User: A mostly helical patch on a cytoplasmic protein from Streptomyces mixes acidic side chains with leucines, alanines and histidines. How can a nanobody cover the greasy parts without stranding the charges?

The target is: MNPDDVAAYALDLPEVSEEEPWGPHRPVYKTRGKIFATLAAANTSQPDRLSVKCASALALHLYEQYPAVRPGYGYQGPRWHWITIHLDGTVPDDELAEMISHSWQCVVDGLPGRTAHHRP

The starting nanobody is: DVQLQESGGGLVQAGGSLRLSCAASGSISSFFLMGWWRQAPGKEREFVARIFSIGTILLADSVKGRFTISIDSAENTLALQMNRLKPEDTAVYYCFAINYDSYWGQGTQVTVSS

A model of the two together, with the target as the first chain:
């Protein structure tokens, strides 16, 4: 999935809006007033990146599975934290979709730590 | 508190098949994913297979084409169908499940004789 595919998938989830609080090329996706996904455009040092909320136990599993999945900036708690996924083609599209849906579900479930910490 | 119980292990000749099951004490729909790890004596634990609750599957390269993972919603069980077994598949197989916490079964021995 490229960034346009990610955006399309996120916007097709219930009650999702797109905002650009930090300008173009860094959209955020919100549901119920809370950010669940952000995109950061590629530069000379990094590929396109997706940041999502992830339950901590699932995040630990994904770090072992994929070098492209890394701890994100900001909140890092015992129940959930931000993860950053490099959109380099190594994570399968259906698993990327699962990770986006999982983050949306974390917000819907009312997980603590909805506060924005650091931007990607 | 979630309990996971594996069954279906045993002794089998190379080229044979086994089917492992993992029963959960709570609804398996409450997990984000379930799967199987294995550990041979003196080796580190090795990933085998996992399935997300909505059906997305990953198999380790070493078992692709031989193993199949599935959820039986009616029986509330996770299954691992293991075909064309090799002596290298000999290990204790552990069921695992993840929601906001991780859970592990006690393991079931699989022994593949040449």
């Amino acid at each position: 999935m490229n960034p346009d595919d990610v955006a399309a998938y996120a916007l097709d989830l219930p009650e999702v809006s797109e905002e650009e609080p930090w300008g173009p090329h860094r959209p955020v996706y919100k549901t119920r007033g809370k950010i669940f996904a952000t995109l950061a455009a590629a530069n000379t040092s990094q590929p396109d990146r997706l940041s999502v909320k992830c339950a901590s136990a699932l995040a630990l599993h994904l770090y072992e599975q994929y070098p492209a999945v890394r701890p994100g900036y900001g909140y890092q708690g015992p129940r959930w934290h931000w993860i950053t996924i490099h959109l380099d083609g190594t994570v399968p599209d259906d698993e990327l979709a699962e990770m986006i849906s999982h983050s949306w579900q974390c917000v819907v479930d009312g997980l603590p730590g909805r506060t924005a910490h650091h931007r990607p | 508190d979630v309990q996971l119980q594996e069954s279906g292990g045993g002794l089998v000749q190379a080229g044979g098949s086994l089917r492992l099951s993992c029963a959960a004490s709570g609804s398996i729909s409450s997990f984000f994913l379930m799967g199987w790890w294995r550990q041979a004596p003196g080796k580190e634990r090795e990933f085998v297979a996992r399935i997300f609750s909505i059906g997305t599957i990953l198999l380790a390269d070493s078992v692709k084409g031989r193993f199949t993972i599935s959820i039986d919603s009616a029986e509330n069980t996770l299954a691992l169908q293991m075909n064309r077994l090799k002596p290298e598949d000999t290990a204790v197989y552990y069921c695992f499940a993840i929601n906001y916490d991780s859970y592990w079964g006690q393991g079931t021995q699989v022994t593949v004789s040449s």

Reply: It has to balance close packing against the cost of stripping water from polar groups. All structures and binding outcomes here are computed, not measured. Numbering runs sequentially along each chain, without an antibody scheme. Each mutant changes the nanobody and is compared with the current lead, initially the starting sequence.

User: Does p.Thr56Lys make the nanobody less effective at binding?

Reply: Yes, far less effective, by prediction. Thr56 in CDR2 rests against target Asp94 and Glu95, but with lysine no reliable pose emerges. A positive charge looks attractive beside two acids, so the long side chain may simply not fit.

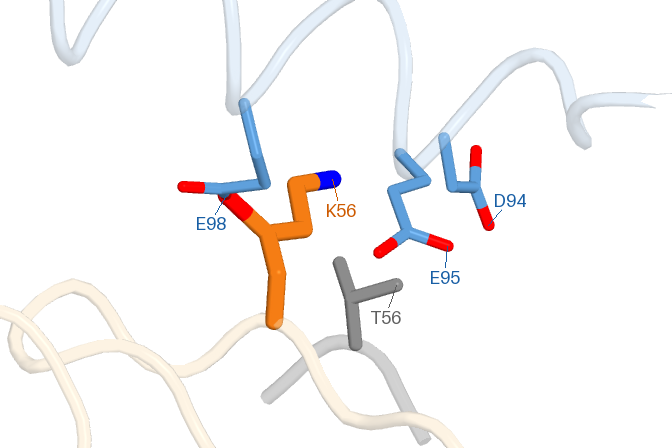
p.Thr56Lys beside target Asp94, Glu95 and Glu98, with the old side chain gray, the new one orange and target residues blue. The close-ups each come from a single predicted structure, whose polar contacts are dashed; only those that persist from model to model count as bonds in the text.

User: Does p.Ile57Leu/p.Leu58Ile/p.Phe96Leu/p.Tyr100Asp leave binding unchanged?

Reply: No, predicted binding goes down. In CDR3, Tyr100 lies against target Ala55, Arg79 and Leu111 and hydrogen-bonds to Asp109, while aspartate offers only a salt bridge to Arg79. The pose shifts, and binder Arg50 and position 96 lose their hold on target His61. Positions 57 and 58 are peripheral, but no single mutation can be blamed.

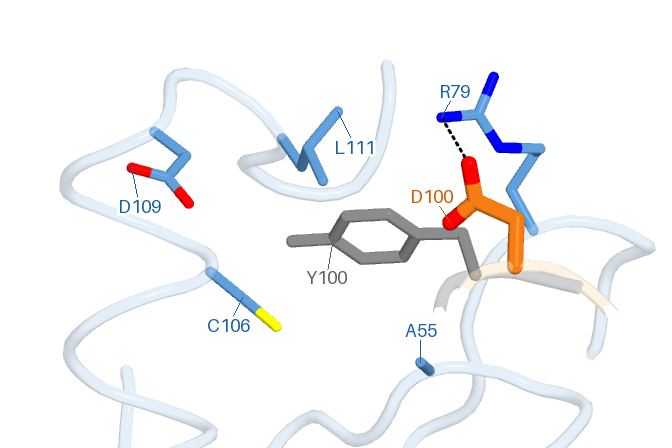
p.Tyr100Asp with target Ala55, Arg79, Asp109 and Leu111.

User: Is p.Phe32Met/p.Arg50Leu/p.Phe52Tyr/p.Ser102Asn a poorer binder than the current lead?

Reply: Yes, it is predicted to be much poorer, with no dependable pose. In the lead, Arg50 hydrogen-bonds to target His61 and pairs with Glu95, and leucine can do neither. Binder Phe32 and Phe52 also supply packing, while Ser102 is marginal, so the damage may have several sources.

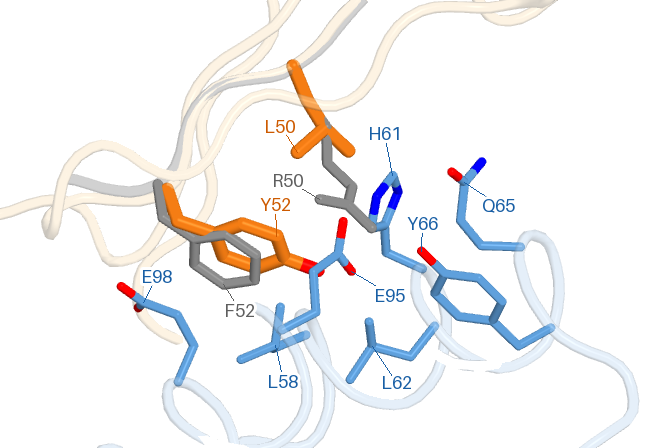
p.Arg50Leu/p.Phe52Tyr laid onto the earlier design's pose, near target Leu58, His61, Glu95 and Glu98.

User: Hypothetically, would p.Ile54Leu make binding worse or better?

Reply: Much better in the model, and this becomes the current lead. Both side chains pack on target Glu98, but with leucine, binder residues 54, 55 and 56 all gain backbone hydrogen bonds to it. Binder Phe52 also reaches target Leu58. Moving the branch away from the backbone plausibly lets CDR2 settle around the glutamate.

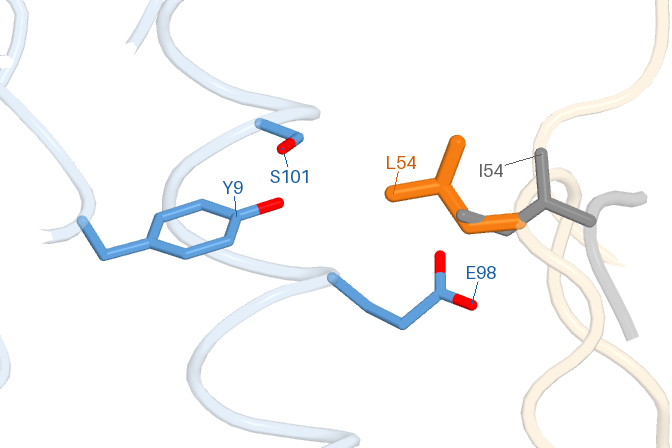
p.Ile54Leu with target Tyr9, Glu98 and Ser101.

User: True or false: relative to the current lead, p.Phe52His would favor binding.

Reply: False; it is expected to disfavor binding strongly. Phe52 spans target Leu58, Glu95 and Glu98, whereas histidine keeps only Glu98, and binder Leu54 loses its backbone hydrogen bond. A smaller, polar ring seems a poor match for this partly greasy spot.

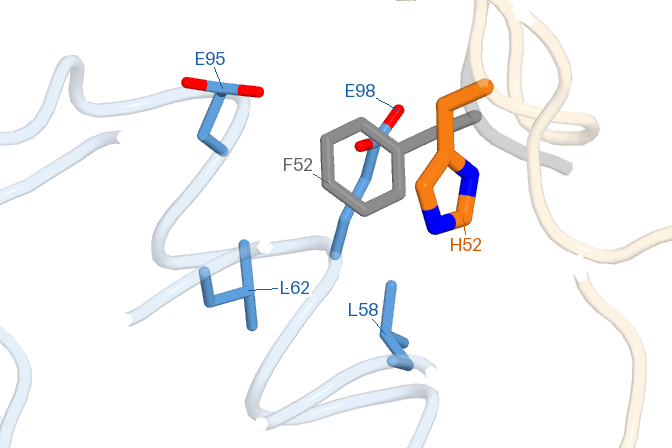
p.Phe52His with target Leu58, Leu62, Glu95 and Glu98.

User: Say what p.Phe52Ile/p.Leu54Phe/p.Phe96Trp/p.Tyr100His does to the interaction.

Reply: It greatly loosens the modelled interaction. Binder Phe54 and Trp96 gain packing on target Ser101 and His61, respectively. However, Ile52 holds only target Glu95, His100 holds only target Arg79, and binder residues 54 and 55 lose their backbone bonds to Glu98. The added bulk apparently cannot make up for those losses.

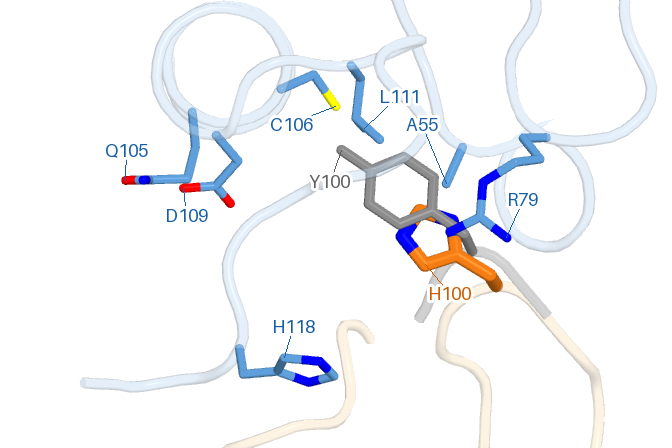
p.Tyr100His with target Ala55, Arg79, Cys106 and Asp109.

User: Does p.Ser30Asn render the nanobody less effective?

Reply: No, it is predicted to be about equally effective, so the lead stays. Neither residue at this CDR1 position makes lasting contact with the target. Binder Phe52 slips off target Leu58, suggesting that this contact alone is not decisive.

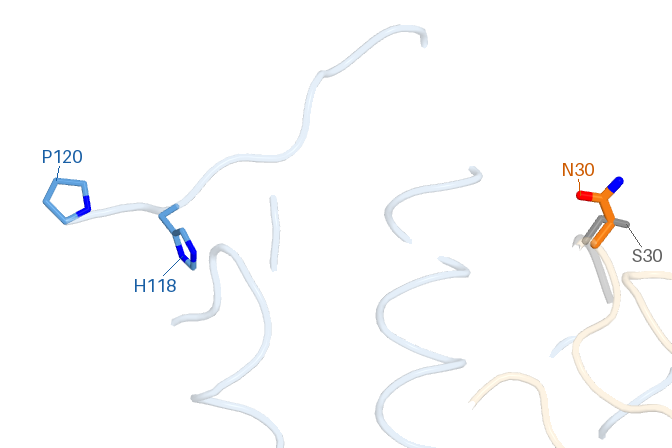
p.Ser30Asn with target His118 and Pro120.

User: Is binding unchanged by p.Phe32Trp?

Reply: No, computed binding falls. Phe32 in CDR1 packs between target Ala55 and His102, and tryptophan keeps only His102. Although binder Leu33 picks up target His61, the larger ring probably sits less well here.

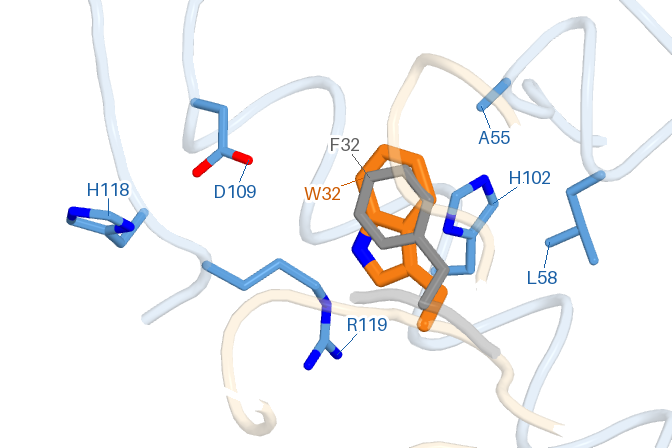
p.Phe32Trp with target Ala55, Leu58 and His102.

User: Does p.Ser53Asn give a poorer binder than the current lead?

Reply: No, the prediction is a roughly equivalent binder, and the mutation is not kept. Serine and asparagine both just graze target Glu98, so exchanging these small polar groups changes little.

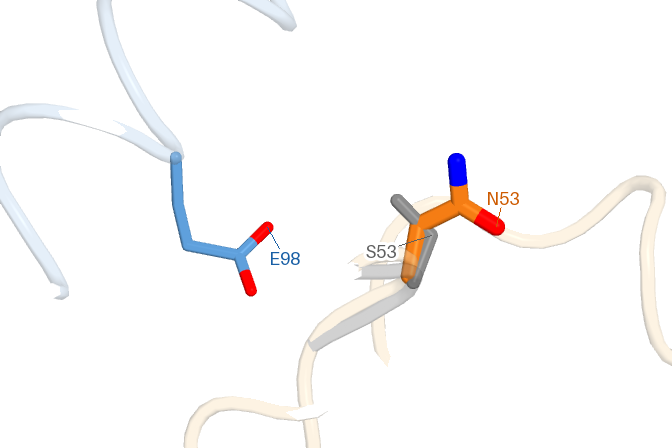
p.Ser53Asn with target Glu98.

User: Would p.Arg50Pro make the nanobody worse at binding, or better?

Reply: Far worse, by prediction, and no convincing pose remains. Proline removes arginine's hydrogen bond to target His61 and its salt bridge to Glu95. It may also distort the strand leading into CDR2, so lost chemistry and altered shape cannot be separated.

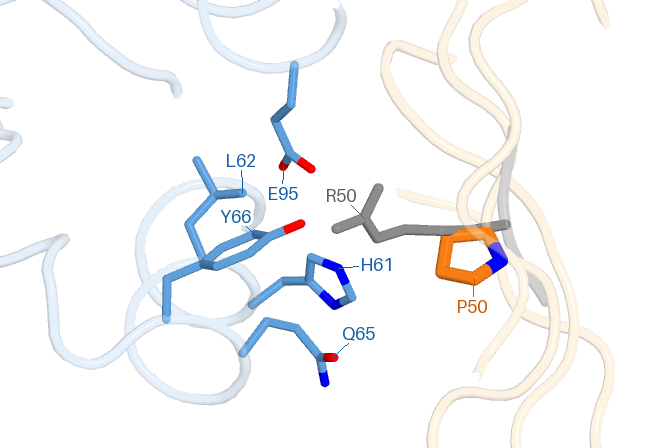
p.Arg50Pro with target His61, Gln65 and Glu95.

User: True or false: p.Asp101His would favor binding over the current lead.

Reply: False; predicted binding is essentially unaffected, and the lead stands. Either residue only brushes target Ala57, which may be why the charge matters little. Binder Phe47 and Phe52 each shed a contact at no evident cost.

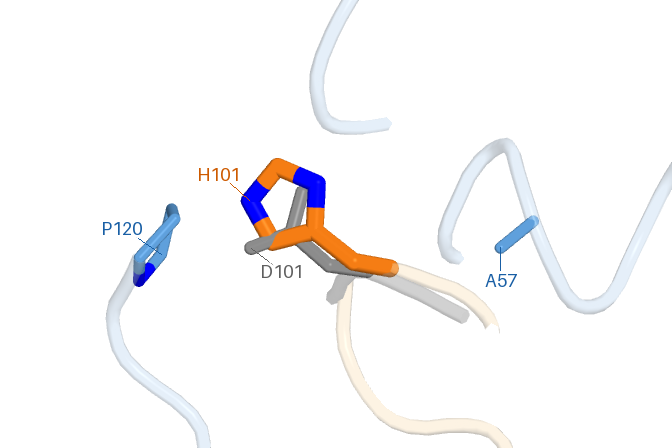
p.Asp101His with target Ala57 and Pro120.

User: What does p.Tyr100His do to the interaction on its own?

Reply: It loosens the predicted interaction. Tyr100 covers target Ala55, Arg79, Cys106 and Asp109, hydrogen-bonding to the last. Histidine packs only on Arg79 and Trp80, and binder Arg50 trades its hydrogen bond to target His61 for bonds to Gln65 and Tyr66. Tyrosine's reach and hydroxyl both appear useful.

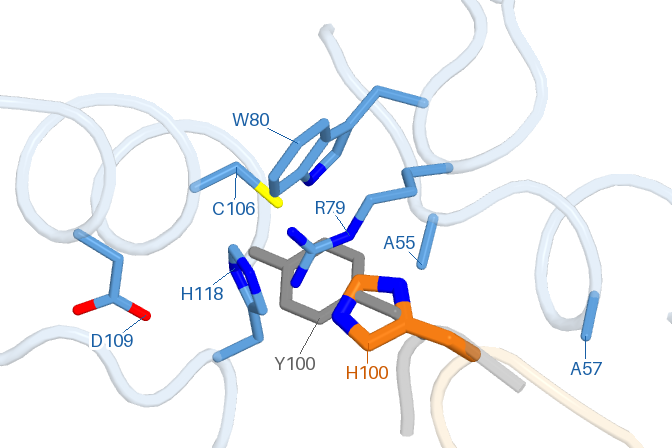
p.Tyr100His with target Ala55, Arg79, Trp80, Cys106 and Asp109.

User: Does p.Phe52Ile/p.Ser53Tyr/p.Leu58Ala/p.Tyr100Asn make binding less effective?

Reply: Yes, much less effective in the model. Binder Tyr53 gains packing and a hydrogen bond with target His102, and binder position 58 stays marginal. But Ile52 retains only target Glu95, Asn100 scarcely reaches the target, and binder Thr56 loses its backbone bond to Glu98. These losses probably outweigh the gain, though their shares are unknown.

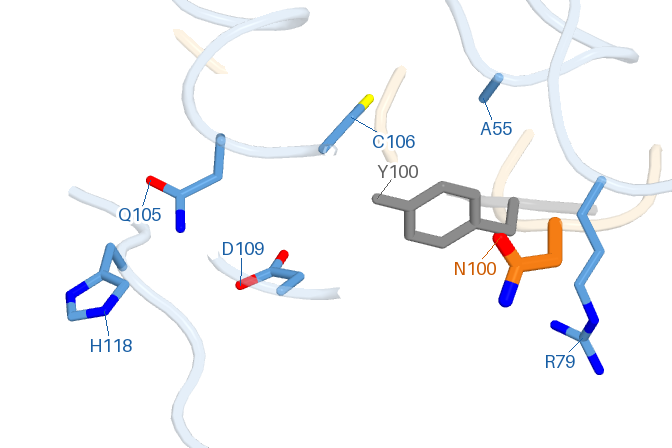
p.Tyr100Asn with target Ala55, Arg79, Cys106 and Asp109.

User: Does p.Phe52Met leave binding as it is?

Reply: No, predicted binding goes up, and the mutation joins Leu54 in the current lead. Methionine keeps target Leu58 and Glu98 while releasing Glu95, and binder Leu33 gains target His61. The contacts do not fully explain the improvement, but a flexible, nonpolar chain may fit more comfortably than a rigid ring.

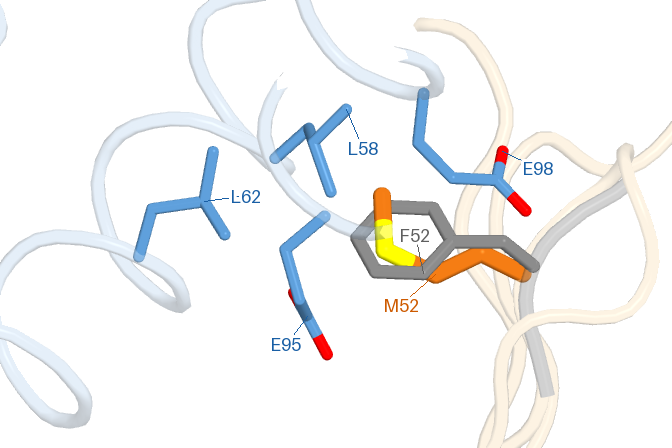
p.Phe52Met with target Leu58, Leu62, Glu95 and Glu98.

User: Is the p.Ser29Tyr/p.Phe32His/p.Ser53Val/p.Tyr100Glu mutant a poorer binder than the current lead?

Reply: Yes, far poorer, according to the prediction. Glu100 exchanges tyrosine's broad contacts for a salt bridge to target Arg79, and binder His32 loses target Ala55. Val53 lacks the side-chain hydrogen bond that serine makes to target Glu98 in this lead, and Tyr29 finds no stable partner. As with aspartate, an acid at position 100 fails to rescue a combined mutant.

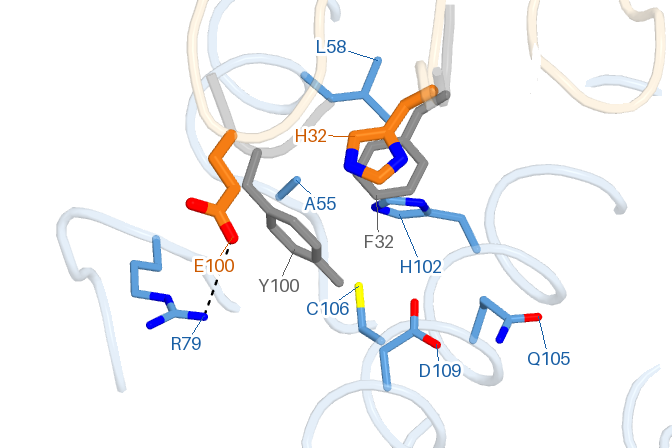
p.Tyr100Glu/p.Phe32His with target Ala55, Arg79, His102 and Asp109.

User: Hypothetically, is binding worse or better with p.Asn99Lys?

Reply: Worse, as modelled. Asn99 only skims target Ala55, and lysine adds just a light touch on Ala57. However, neighboring Tyr100 loses packing on target Cys106 and Asp109, and binder Met52 leaves target Leu58. The cost may be indirect, through the way CDR3 presents its tyrosine.

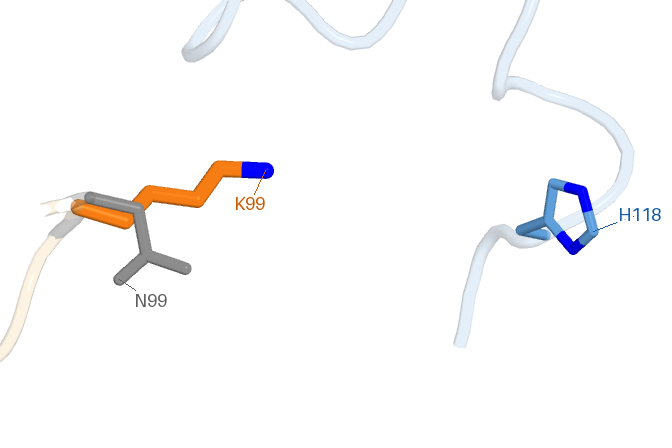
p.Asn99Lys with target His118.

User: True or false: p.Ser29Ala/p.Leu33Gln/p.Leu54Pro/p.Leu58Gln would favor binding.

Reply: False; it is predicted to disfavor binding heavily, leaving no trustworthy pose. In the lead, Leu33 packs on target Leu58 and His61, and the binder's own Leu58 on target Gln65, so the glutamines make two nonpolar contacts polar. Proline also lacks the backbone NH that position 54 could donate to target Glu98. Ser29 is peripheral, but any of the others could be responsible.

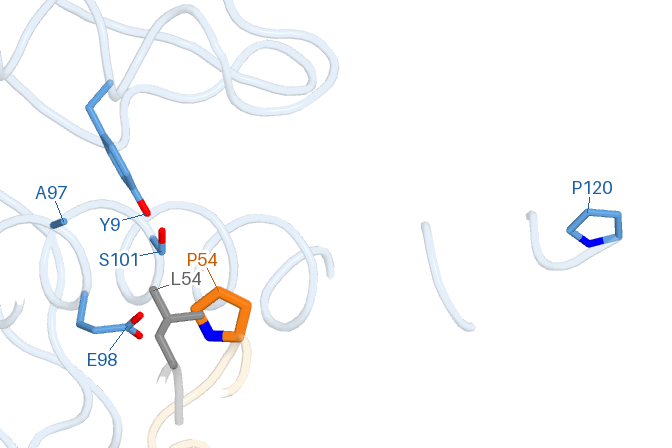
p.Leu54Pro with target Tyr9, Ala97, Glu98 and Ser101.

User: Say what p.Ser53Lys/p.Thr56Ala/p.Phe96Ser/p.Ser102Leu does to the interaction.

Reply: It tightens the predicted interaction, and all four mutations enter the current lead. Lys53 and Ala56 give up side-chain hydrogen bonds to target Glu98 but keep the backbone ones, and Ala56 still packs on Asp94, Glu95 and Glu98. Binder position 96 remains out of steady contact, and 102 hardly meets target Ala57. Framework Trp37 gains target His61, perhaps using room freed by Ser96, but no mutation can be credited individually.

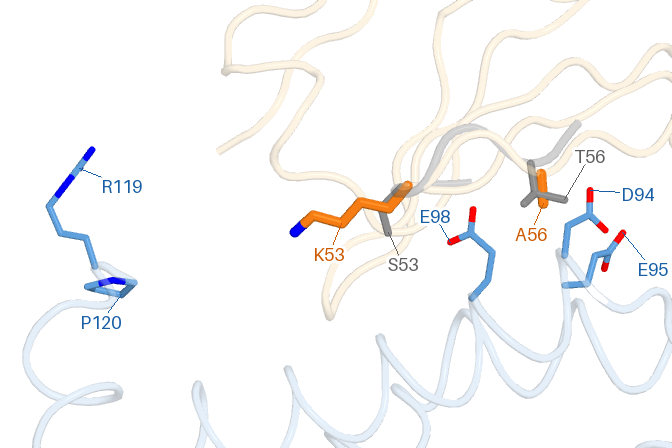
p.Thr56Ala/p.Ser53Lys with target Asp94, Glu95 and Glu98.

User: Which design comes out best overall?

Reply: The one carrying p.Phe52Met/p.Ser53Lys/p.Ile54Leu/p.Thr56Ala/p.Phe96Ser/p.Ser102Leu. It is predicted to bind far better than the starting nanobody, with a confidently modelled interface.

Its sequence is: DVQLQESGGGLVQAGGSLRLSCAASGSISSFFLMGWWRQAPGKEREFVARIMKLGAILLADSVKGRFTISIDSAENTLALQMNRLKPEDTAVYYCSAINYDLYWGQGTQVTVSS

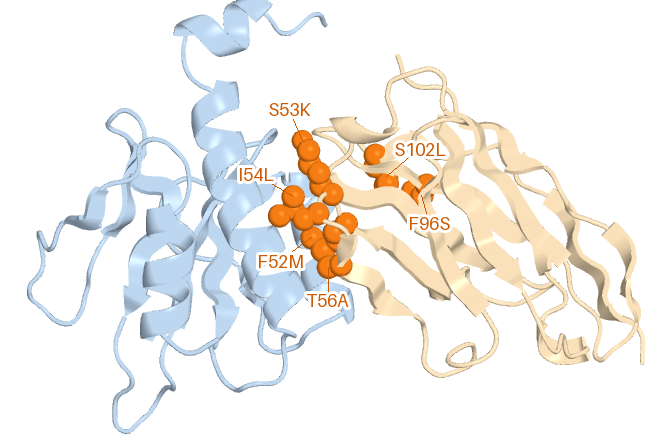
The final complex, with the target pale blue, the binder pale orange and side chains that differ from the start as orange spheres.

User: So what does this target want from a binder?

Reply: The predictions favor a CDR2 that surrounds target Glu98 with backbone hydrogen bonds from positions 53 to 56. That goes with leucine at 54, flexible nonpolar methionine at 52 and a small residue at 56. They also favor Arg50 bridging target His61 and Glu95, Phe32 against target Ala55 and His102, and Tyr100 reaching from target Arg79 to Asp109. Binder Leu33, Trp37, Phe47 and Ile98 supply nonpolar cover around target Leu58 and His61.

They disfavor lysine at binder position 56 or 99, histidine at 52, tryptophan at 32, proline at 50 and shorter polar replacements for Tyr100. Positions 30, 53 and 101 look more forgiving. Overall, the models favor close fit and well-placed hydrogen bonds over simply setting an opposite charge beside a charged target residue.